The target is a bacterial DUF2383 domain-containing protein.

Target sequence: MSSGDQSSGRETTLVDNEVYNLITTISSKLEGLAAYRKYEQDGQANDPIWRELRQQDEQAVRRLMQQLEQFAQQGKLQAR

Starting nanobody (VHH) sequence: QVQLVESGGGSVQPGGSLRLSCVVSGYTDSIHLIGWFRQVPGKGLEWVSGISRREGYTYYADSVKGRFTISQDNAKNTVYLQMNSLKPEDTAMYYCAAIVLRKDQKRVLVYWGKGTQVTVSS

This is the structural model for those sequences.
Amino acid sequence: MSSGDQSSGRETTLVDNEVYNLITTISSKLEGLAAYRKYEQDGQANDPIWRELRQQDEQAVRRLMQQLEQFAQQGKLQAR
Amino acid sequence: QVQLVESGGGSVQPGGSLRLSCVVSGYTDSIHLIGWFRQVPGKGLEWVSGISRREGYTYYADSVKGRFTISQDNAKNTVYLQMNSLKPEDTAMYYCAAIVLRKDQKRVLVYWGKGTQVTVSS
């Protein structure tokens, strides 16, 4: 990932829409997970919905991260 | 805008331990995910582990789960990979990468470090 990497000192734009879509989905899920943790702490003692949503989305993010691994193996996270 | 410098690589015997560090500088508040990847010459890049900067969620490839631990020290802008129970198949160049999402520009930016070598052999 080598000495020729153009990301050294320069921004790298990912050109594939599917990578952008994956990263934005991960980002949205992580933001939501942070919100659910706060809602759980705000005293919704007998309302399990935020814990349930958090658990579902944690599972979804794990699957999304597996897809990110595949994109990395395919060279889709590197500048051309 | 973002620079990553890896360190902590070296040679160890099977069963040994190493701790990799990735020092991050520049616009670090914009980083969404930081991860470790590795590469054996002639083979593709393999994702190893990742951590979400704000939320602190950690992720691991199945091949390292239970042996490697990713963590961060935000005061030092440093991400660590503790590697225990090392095996010869862990031998690779290890790269730190930062993923930045620029929603205003609908862009994803990936910044890579230069890598640190890990060698596990008898």

The structures and outcomes here all come from computed predictions, not from measurements.

## Step 1: Lys106 to phenylalanine

With phenylalanine in place of the binder's Lys106 (numbering runs sequentially along each chain), predicted binding comes out about equal to that of the starting design. This CDR3 lysine rests against the target's Tyr20, and so does the new ring. Nearby, the binder's Arg107 and Leu109 pick up target Leu14, and its Val110 forms a backbone hydrogen bond with target Thr13, while its Tyr111 leaves target Glu11. The rearrangement brings no net benefit, so the starting sequence remains the working design.

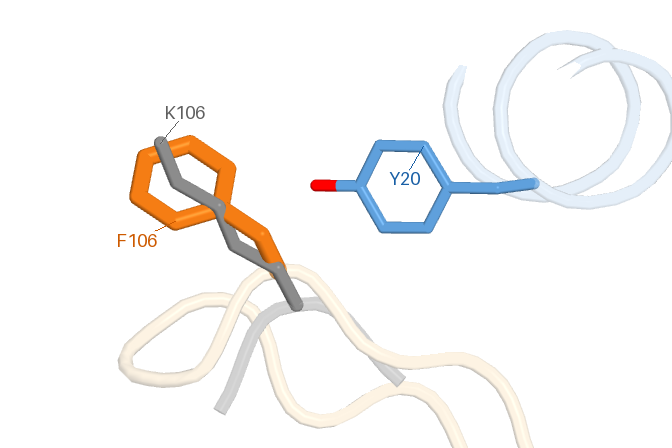
Phenylalanine (orange) in place of Lys106 (gray), with the target's Tyr20 in blue. These views use one predicted model apiece and draw its polar contacts as dashes; a bond that most other predictions lack is treated as absent in the text.

## Step 2: Leu109 to serine

According to the prediction, serine in place of Leu109 makes the binder no better or worse at holding the target. The CDR3 leucine lies against target Glu11, whereas the small, polar serine only grazes target Thr12 and Thr13. The leucine's bulk apparently contributes little at this stage, but with nothing gained, it stays.

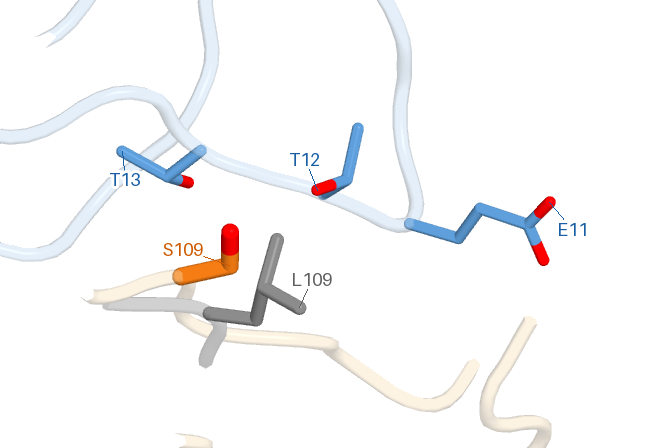
Serine in place of Leu109, with target Glu11, Thr12 and Thr13.

## Step 3: Leu101 to lysine

With lysine in place of Leu101, the modelled binder appears to underperform the working design. The leucine, also in CDR3, sits against Tyr20 and Thr24 on a target helix. The lysine variant cannot be placed reliably, so its contacts are unknown. A plausible cost is bringing a charge into a patch that suits a nonpolar side chain. Leucine is retained.

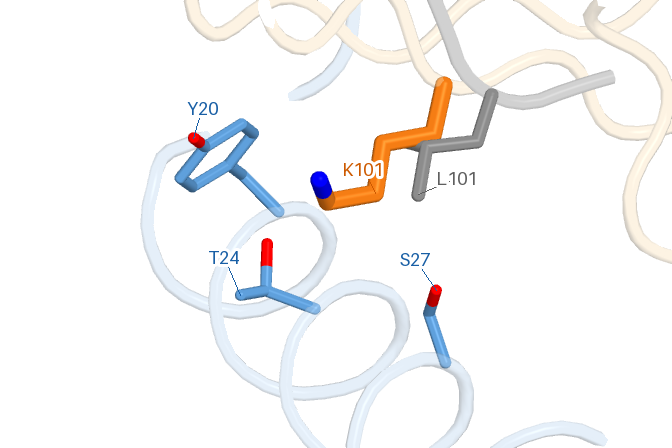
Lysine in place of Leu101, with target Tyr20, Thr24 and Ser27.

## Step 4: Val108 to isoleucine

Isoleucine goes in place of Val108, and computed binding deteriorates against the working design. This CDR3 valine makes a backbone hydrogen bond with target Leu14 and nestles among the target's Leu14, Tyr20 and Ile23. Isoleucine is only one carbon larger, yet no dependable bound arrangement emerges. The site may have little room to spare, and the substitution is dropped.

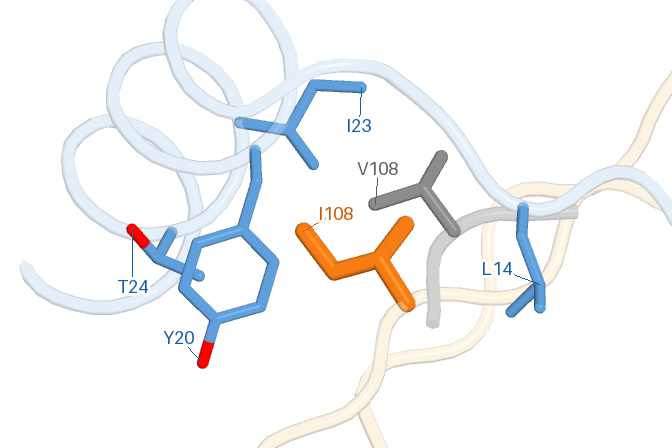
Isoleucine in place of Val108, with target Leu14, Tyr20, Ile23 and Thr24.

## Step 5: Val110 to isoleucine

Putting isoleucine in place of Val110 seems to help predicted binding. The CDR3 valine only brushes the target's Thr12, Leu14 and Leu77. Isoleucine settles against target Val15 and Leu77, and its backbone hydrogen-bonds with that of target Thr13. The binder's Val108 gains a backbone bond to target Val15, and its Arg107 and Leu109 meet target Leu14, although its Ser52 and Tyr111 lose target Leu30 and Glu11, respectively.

The Thr13 bond also appears in step 1 without benefit, so the likelier explanation is fuller hydrophobic packing together with longer backbone pairing. Ile110 joins the working design.

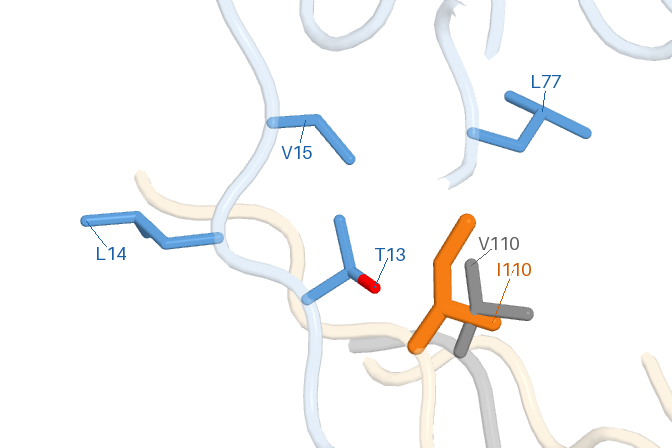
Isoleucine in place of Val110, with target Thr13, Leu14, Val15 and Leu77.

## Step 6: Tyr57 to phenylalanine

Phenylalanine in place of Tyr57 is expected to strengthen the complex. The CDR2 tyrosine lies across the target's helical Leu30, Leu33 and Arg37, and hydrogen-bonds to that arginine. Removing the hydroxyl gives up the bond, but the ring keeps those neighbours and adds target Ala34. This largely nonpolar patch probably rewards a well-seated ring more than a polar link. Phe57 is carried forward.

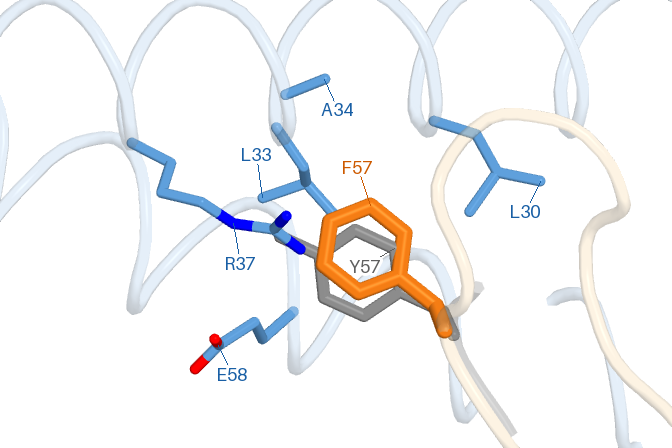
Phenylalanine in place of Tyr57, with target Leu30, Leu33, Ala34 and Arg37.

## Step 7: Lys106 to arginine

With arginine in place of Lys106, modelled binding comes out level with the working design. Both side chains are long and positively charged, and both lean on target Tyr20. A hydrogen bond between the binder's His32 and the target's Ser27 disappears at no evident net cost. The working design keeps its lysine.

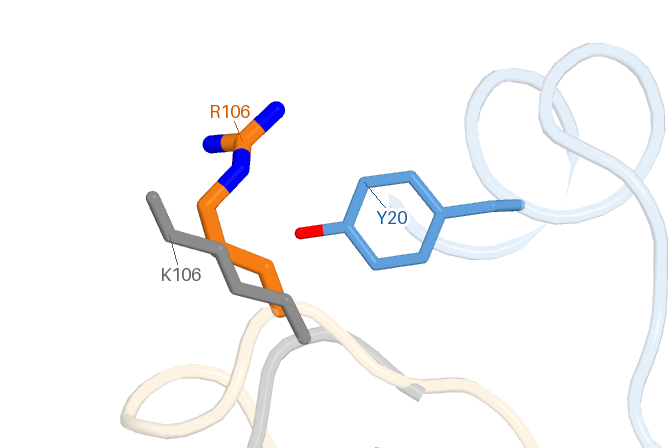
Arginine in place of Lys106, with target Tyr20.

## Step 8: Ser52 to asparagine

The prediction is that asparagine in place of Ser52 makes the binder far worse at holding the target. In the working design this CDR2 serine makes only glancing contact with target Leu30, and the variant yields no trustworthy complex. So light a contact does not explain so large a loss, though a bigger side chain might crowd the loop or alter its shape. Serine stays.

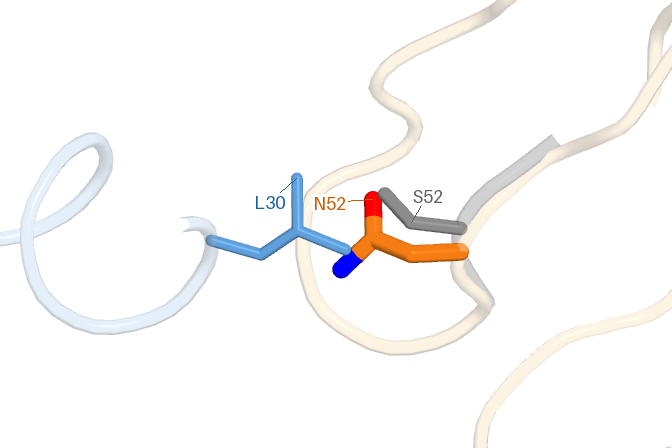
Asparagine in place of Ser52, with target Leu30.

## Step 9: Ile34 to methionine

With methionine in place of Ile34, the binder appears to match the working design in predicted binding. Neither residue makes lasting contact with the target from this CDR1 position. Exchanging one hydrophobic side chain for another off the interface presumably leaves the binding surface intact, and the substitution is not kept.

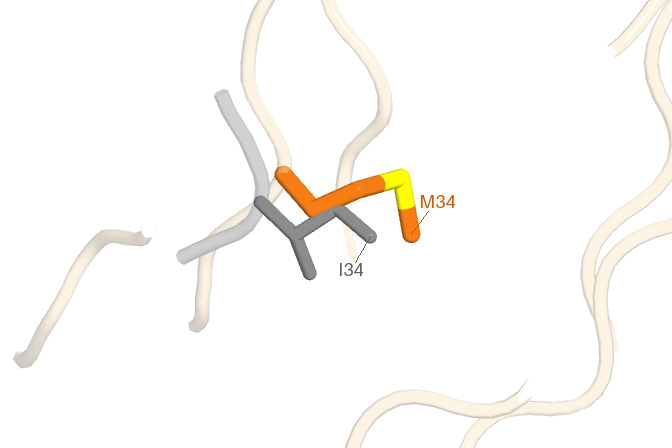
Methionine in place of Ile34, with no target residue near enough to show.

## Step 10: Leu101 to isoleucine

Isoleucine goes in place of Leu101, and computed binding improves over the working design. The side chain keeps target Thr24 but trades target Tyr20 for Ile23. Elsewhere, the binder's framework Tyr95 meets target Met1, and its Lys106 slips back from Tyr20. Isoleucine branches closer to the backbone, which may fit this helix face better while preserving the nonpolar character that lysine lacks. Ile101 enters the working design alongside Phe57 and Ile110.

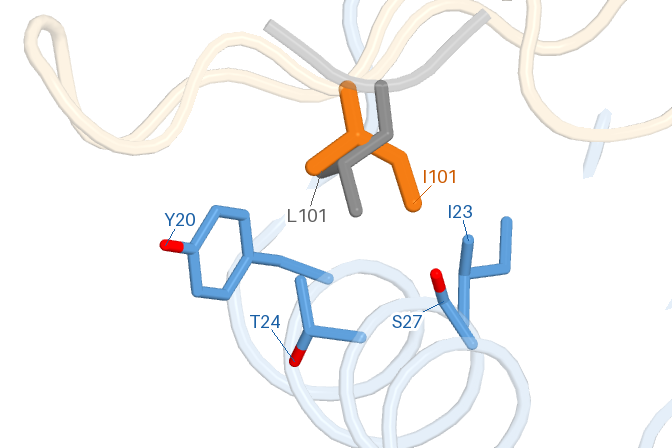
Isoleucine in place of Leu101, with target Tyr20, Ile23, Thr24 and Ser27.

## Step 11: Lys106 to arginine, with Ile101

On this new background, arginine in place of Lys106 seems to do nothing for predicted binding. The lysine now hardly reaches target Tyr20, and arginine restores that packing. Since recovering the contact earns nothing, it is probably peripheral to the interface. The working design is unchanged.

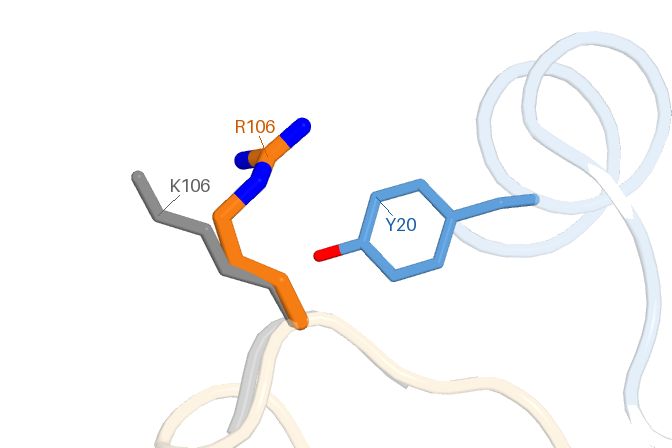
Arginine in place of Lys106, beside target Tyr20.

## Step 12: Val108 to isoleucine, revisited

Isoleucine in place of Val108 is expected to weaken the complex here too. The valine now touches target Val15, Tyr20 and Ile23, with a backbone hydrogen bond to Val15. Isoleucine keeps Tyr20 and Ile23 but loses both the packing and the bond at Val15. The binder's Leu109 also comes away from target Thr12 and Leu14, and its Tyr95 from target Met1, while its Lys106 regains Tyr20.

The extra bulk seems to lever CDR3 off the target's strand, in keeping with the tight fit suspected in step 4. Valine stays.

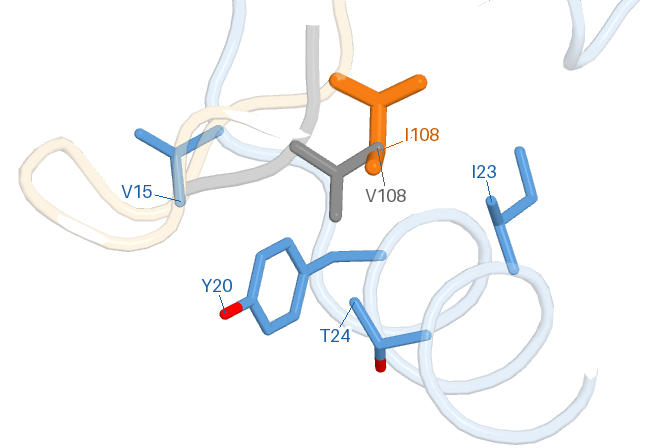
Isoleucine in place of Val108, with target Val15, Tyr20, Ile23 and Thr24.

## Step 13: Tyr59 to histidine

With histidine in place of Tyr59, predicted binding comes out much the same as for the working design. The CDR2 tyrosine covers target Leu30, Val61 and Met65; the smaller histidine keeps only Met65 and adds a hydrogen bond to target Glu69. The binder's Trp47 gains target Leu68 and Leu77, its Phe57 exchanges target Leu33 and Ala34 for Val61, and its Glu55 loses Ala34. These gains and losses apparently cancel, and tyrosine is retained.

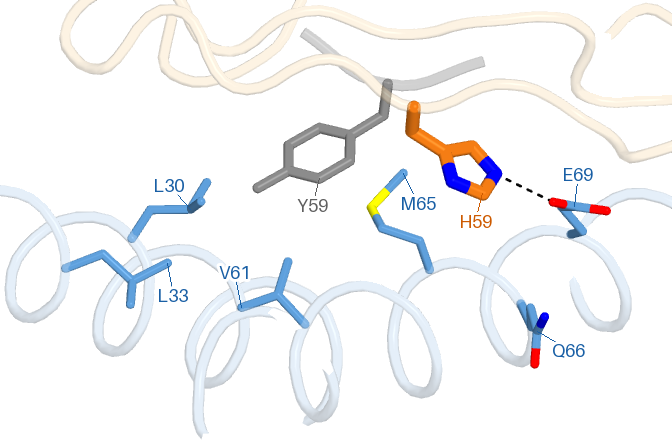
Histidine in place of Tyr59, with target Leu30, Val61, Met65 and Glu69.

## Step 14: Ile110 to asparagine

According to the prediction, asparagine in place of Ile110 leaves the binder much less able to hold the target. The isoleucine lies against target Val15 and Leu77 while its backbone pairs with target Thr13. With asparagine, the binder finds no convincing position. A polar amide would likely be costly to bury between those hydrophobic side chains, which offer it no hydrogen-bonding partner. The substitution is discarded.

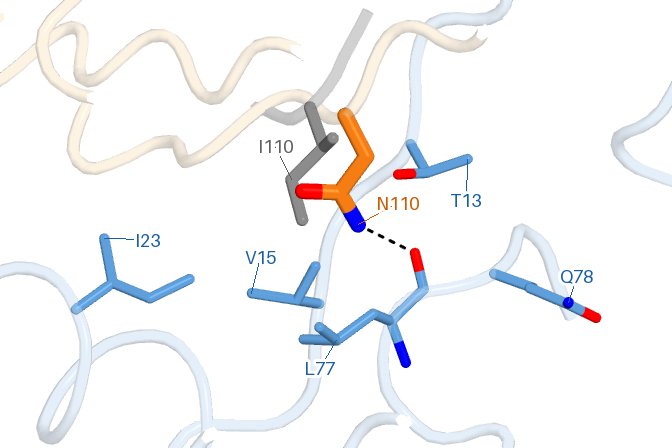
Asparagine in place of Ile110, with target Thr13, Val15, Ile23 and Leu77.

## Step 15: Glu55 to leucine

With leucine in place of Glu55, the modelled binder appears to perform on a par with the working design. The CDR2 glutamate already rests on target Leu30 and Ala34. Leucine keeps both and adds target Glu31, which also forms a salt bridge with the binder's Arg54. These additions look attractive, and the contacts do not reveal why they bring no advantage. Glutamate remains.

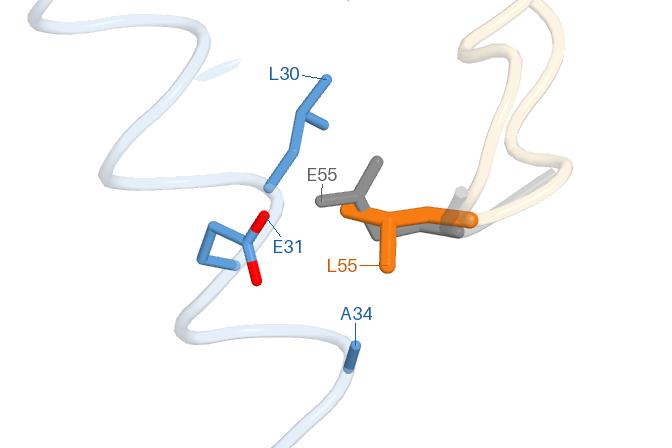
Leucine in place of Glu55, with target Leu30, Glu31 and Ala34.

## Step 16: Ile110 to tyrosine

Tyrosine goes in place of Ile110, and computed binding deteriorates sharply. The ring still touches target Leu77, but the packing on target Val15 and the backbone bond to target Thr13 are gone. The binder's Val108 also loses its bond and packing with Val15, and its Tyr95 leaves target Met1. A new contact between binder Trp112 and target Ala79 does not compensate. Tyrosine is probably too bulky to let the two backbones pair, so isoleucine stays.

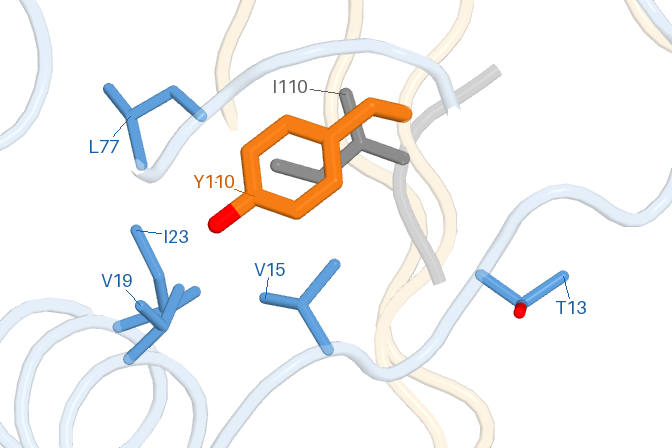
Tyrosine in place of Ile110, with target Thr13, Val15, Val19, Ile23 and Leu77.

## Step 17: Lys106 to methionine

Methionine in place of Lys106 is expected to leave the strength of the complex unchanged. The uncharged side chain settles against target Tyr20, which the lysine only skims. Together with the phenylalanine and arginine results, this suggests that neither charge nor closer packing matters much here. The substitution is not adopted.

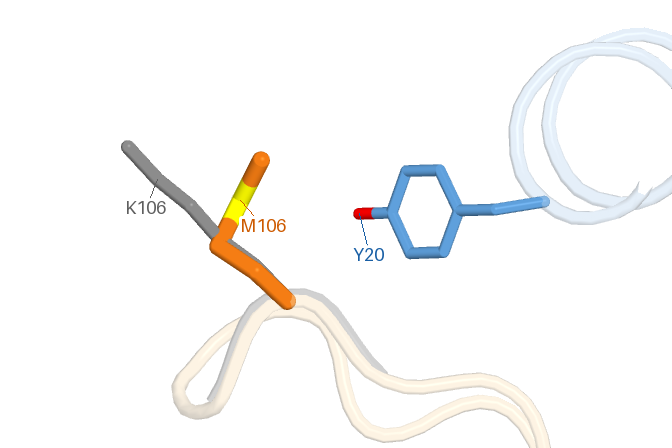
Methionine in place of Lys106, with target Tyr20.

## The resulting design

The best design overall is the one from step 10, with phenylalanine in place of Tyr57 and isoleucine in place of both Leu101 and Val110. Its predicted binding is far better than that of the starting design, and confidence in the modelled interface is moderate.

Final sequence: QVQLVESGGGSVQPGGSLRLSCVVSGYTDSIHLIGWFRQVPGKGLEWVSGISRREGFTYYADSVKGRFTISQDNAKNTVYLQMNSLKPEDTAMYYCAAIVIRKDQKRVLIYWGKGTQVTVSS

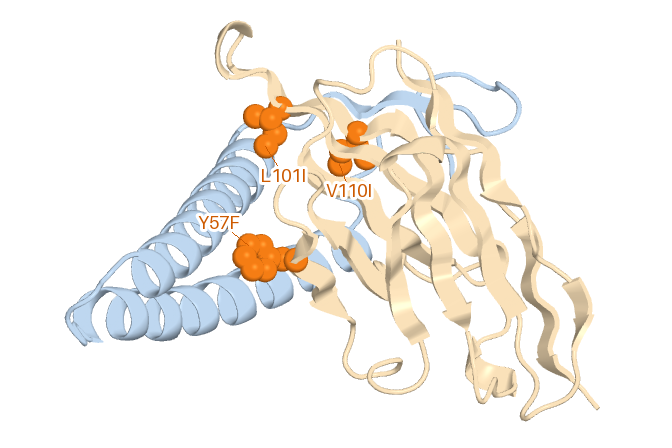
The final complex, with the target in pale blue, the binder in pale orange and the substituted Phe57, Ile101 and Ile110 side chains as orange spheres.

## What this target wants from a binder

The predictions favor a CDR3 that pairs its backbone with the target's Thr13 and Val15 and presents nonpolar side chains of closely matched size. On the binder, that means isoleucine at 110 against target Val15 and Leu77, valine at 108 against target Val15, Tyr20 and Ile23, and isoleucine at 101 against target Ile23 and Thr24.

In CDR2 they favor phenylalanine at 57, lying on target Leu30, Leu33 and Ala34, and the small serine at 52, while either tyrosine or histidine serves at 59. The binder's framework contributes too: Phe37, Leu45 and Trp47 together cover target Met65, Glu69, Ala72 and Leu77, and Trp112 pairs its backbone with target Glu11. These framework positions are never varied, so their preferences remain untested.

The predictions argue against lysine at binder position 101, extra bulk at 108, asparagine at 52, and a polar amide or large aromatic ring at 110. The substitutions tried at 34, 55, 106 and 109 make little difference, even when they add contacts. What the predictions reward is a small adjustment of hydrophobic shape that keeps CDR3 paired with the target's backbone.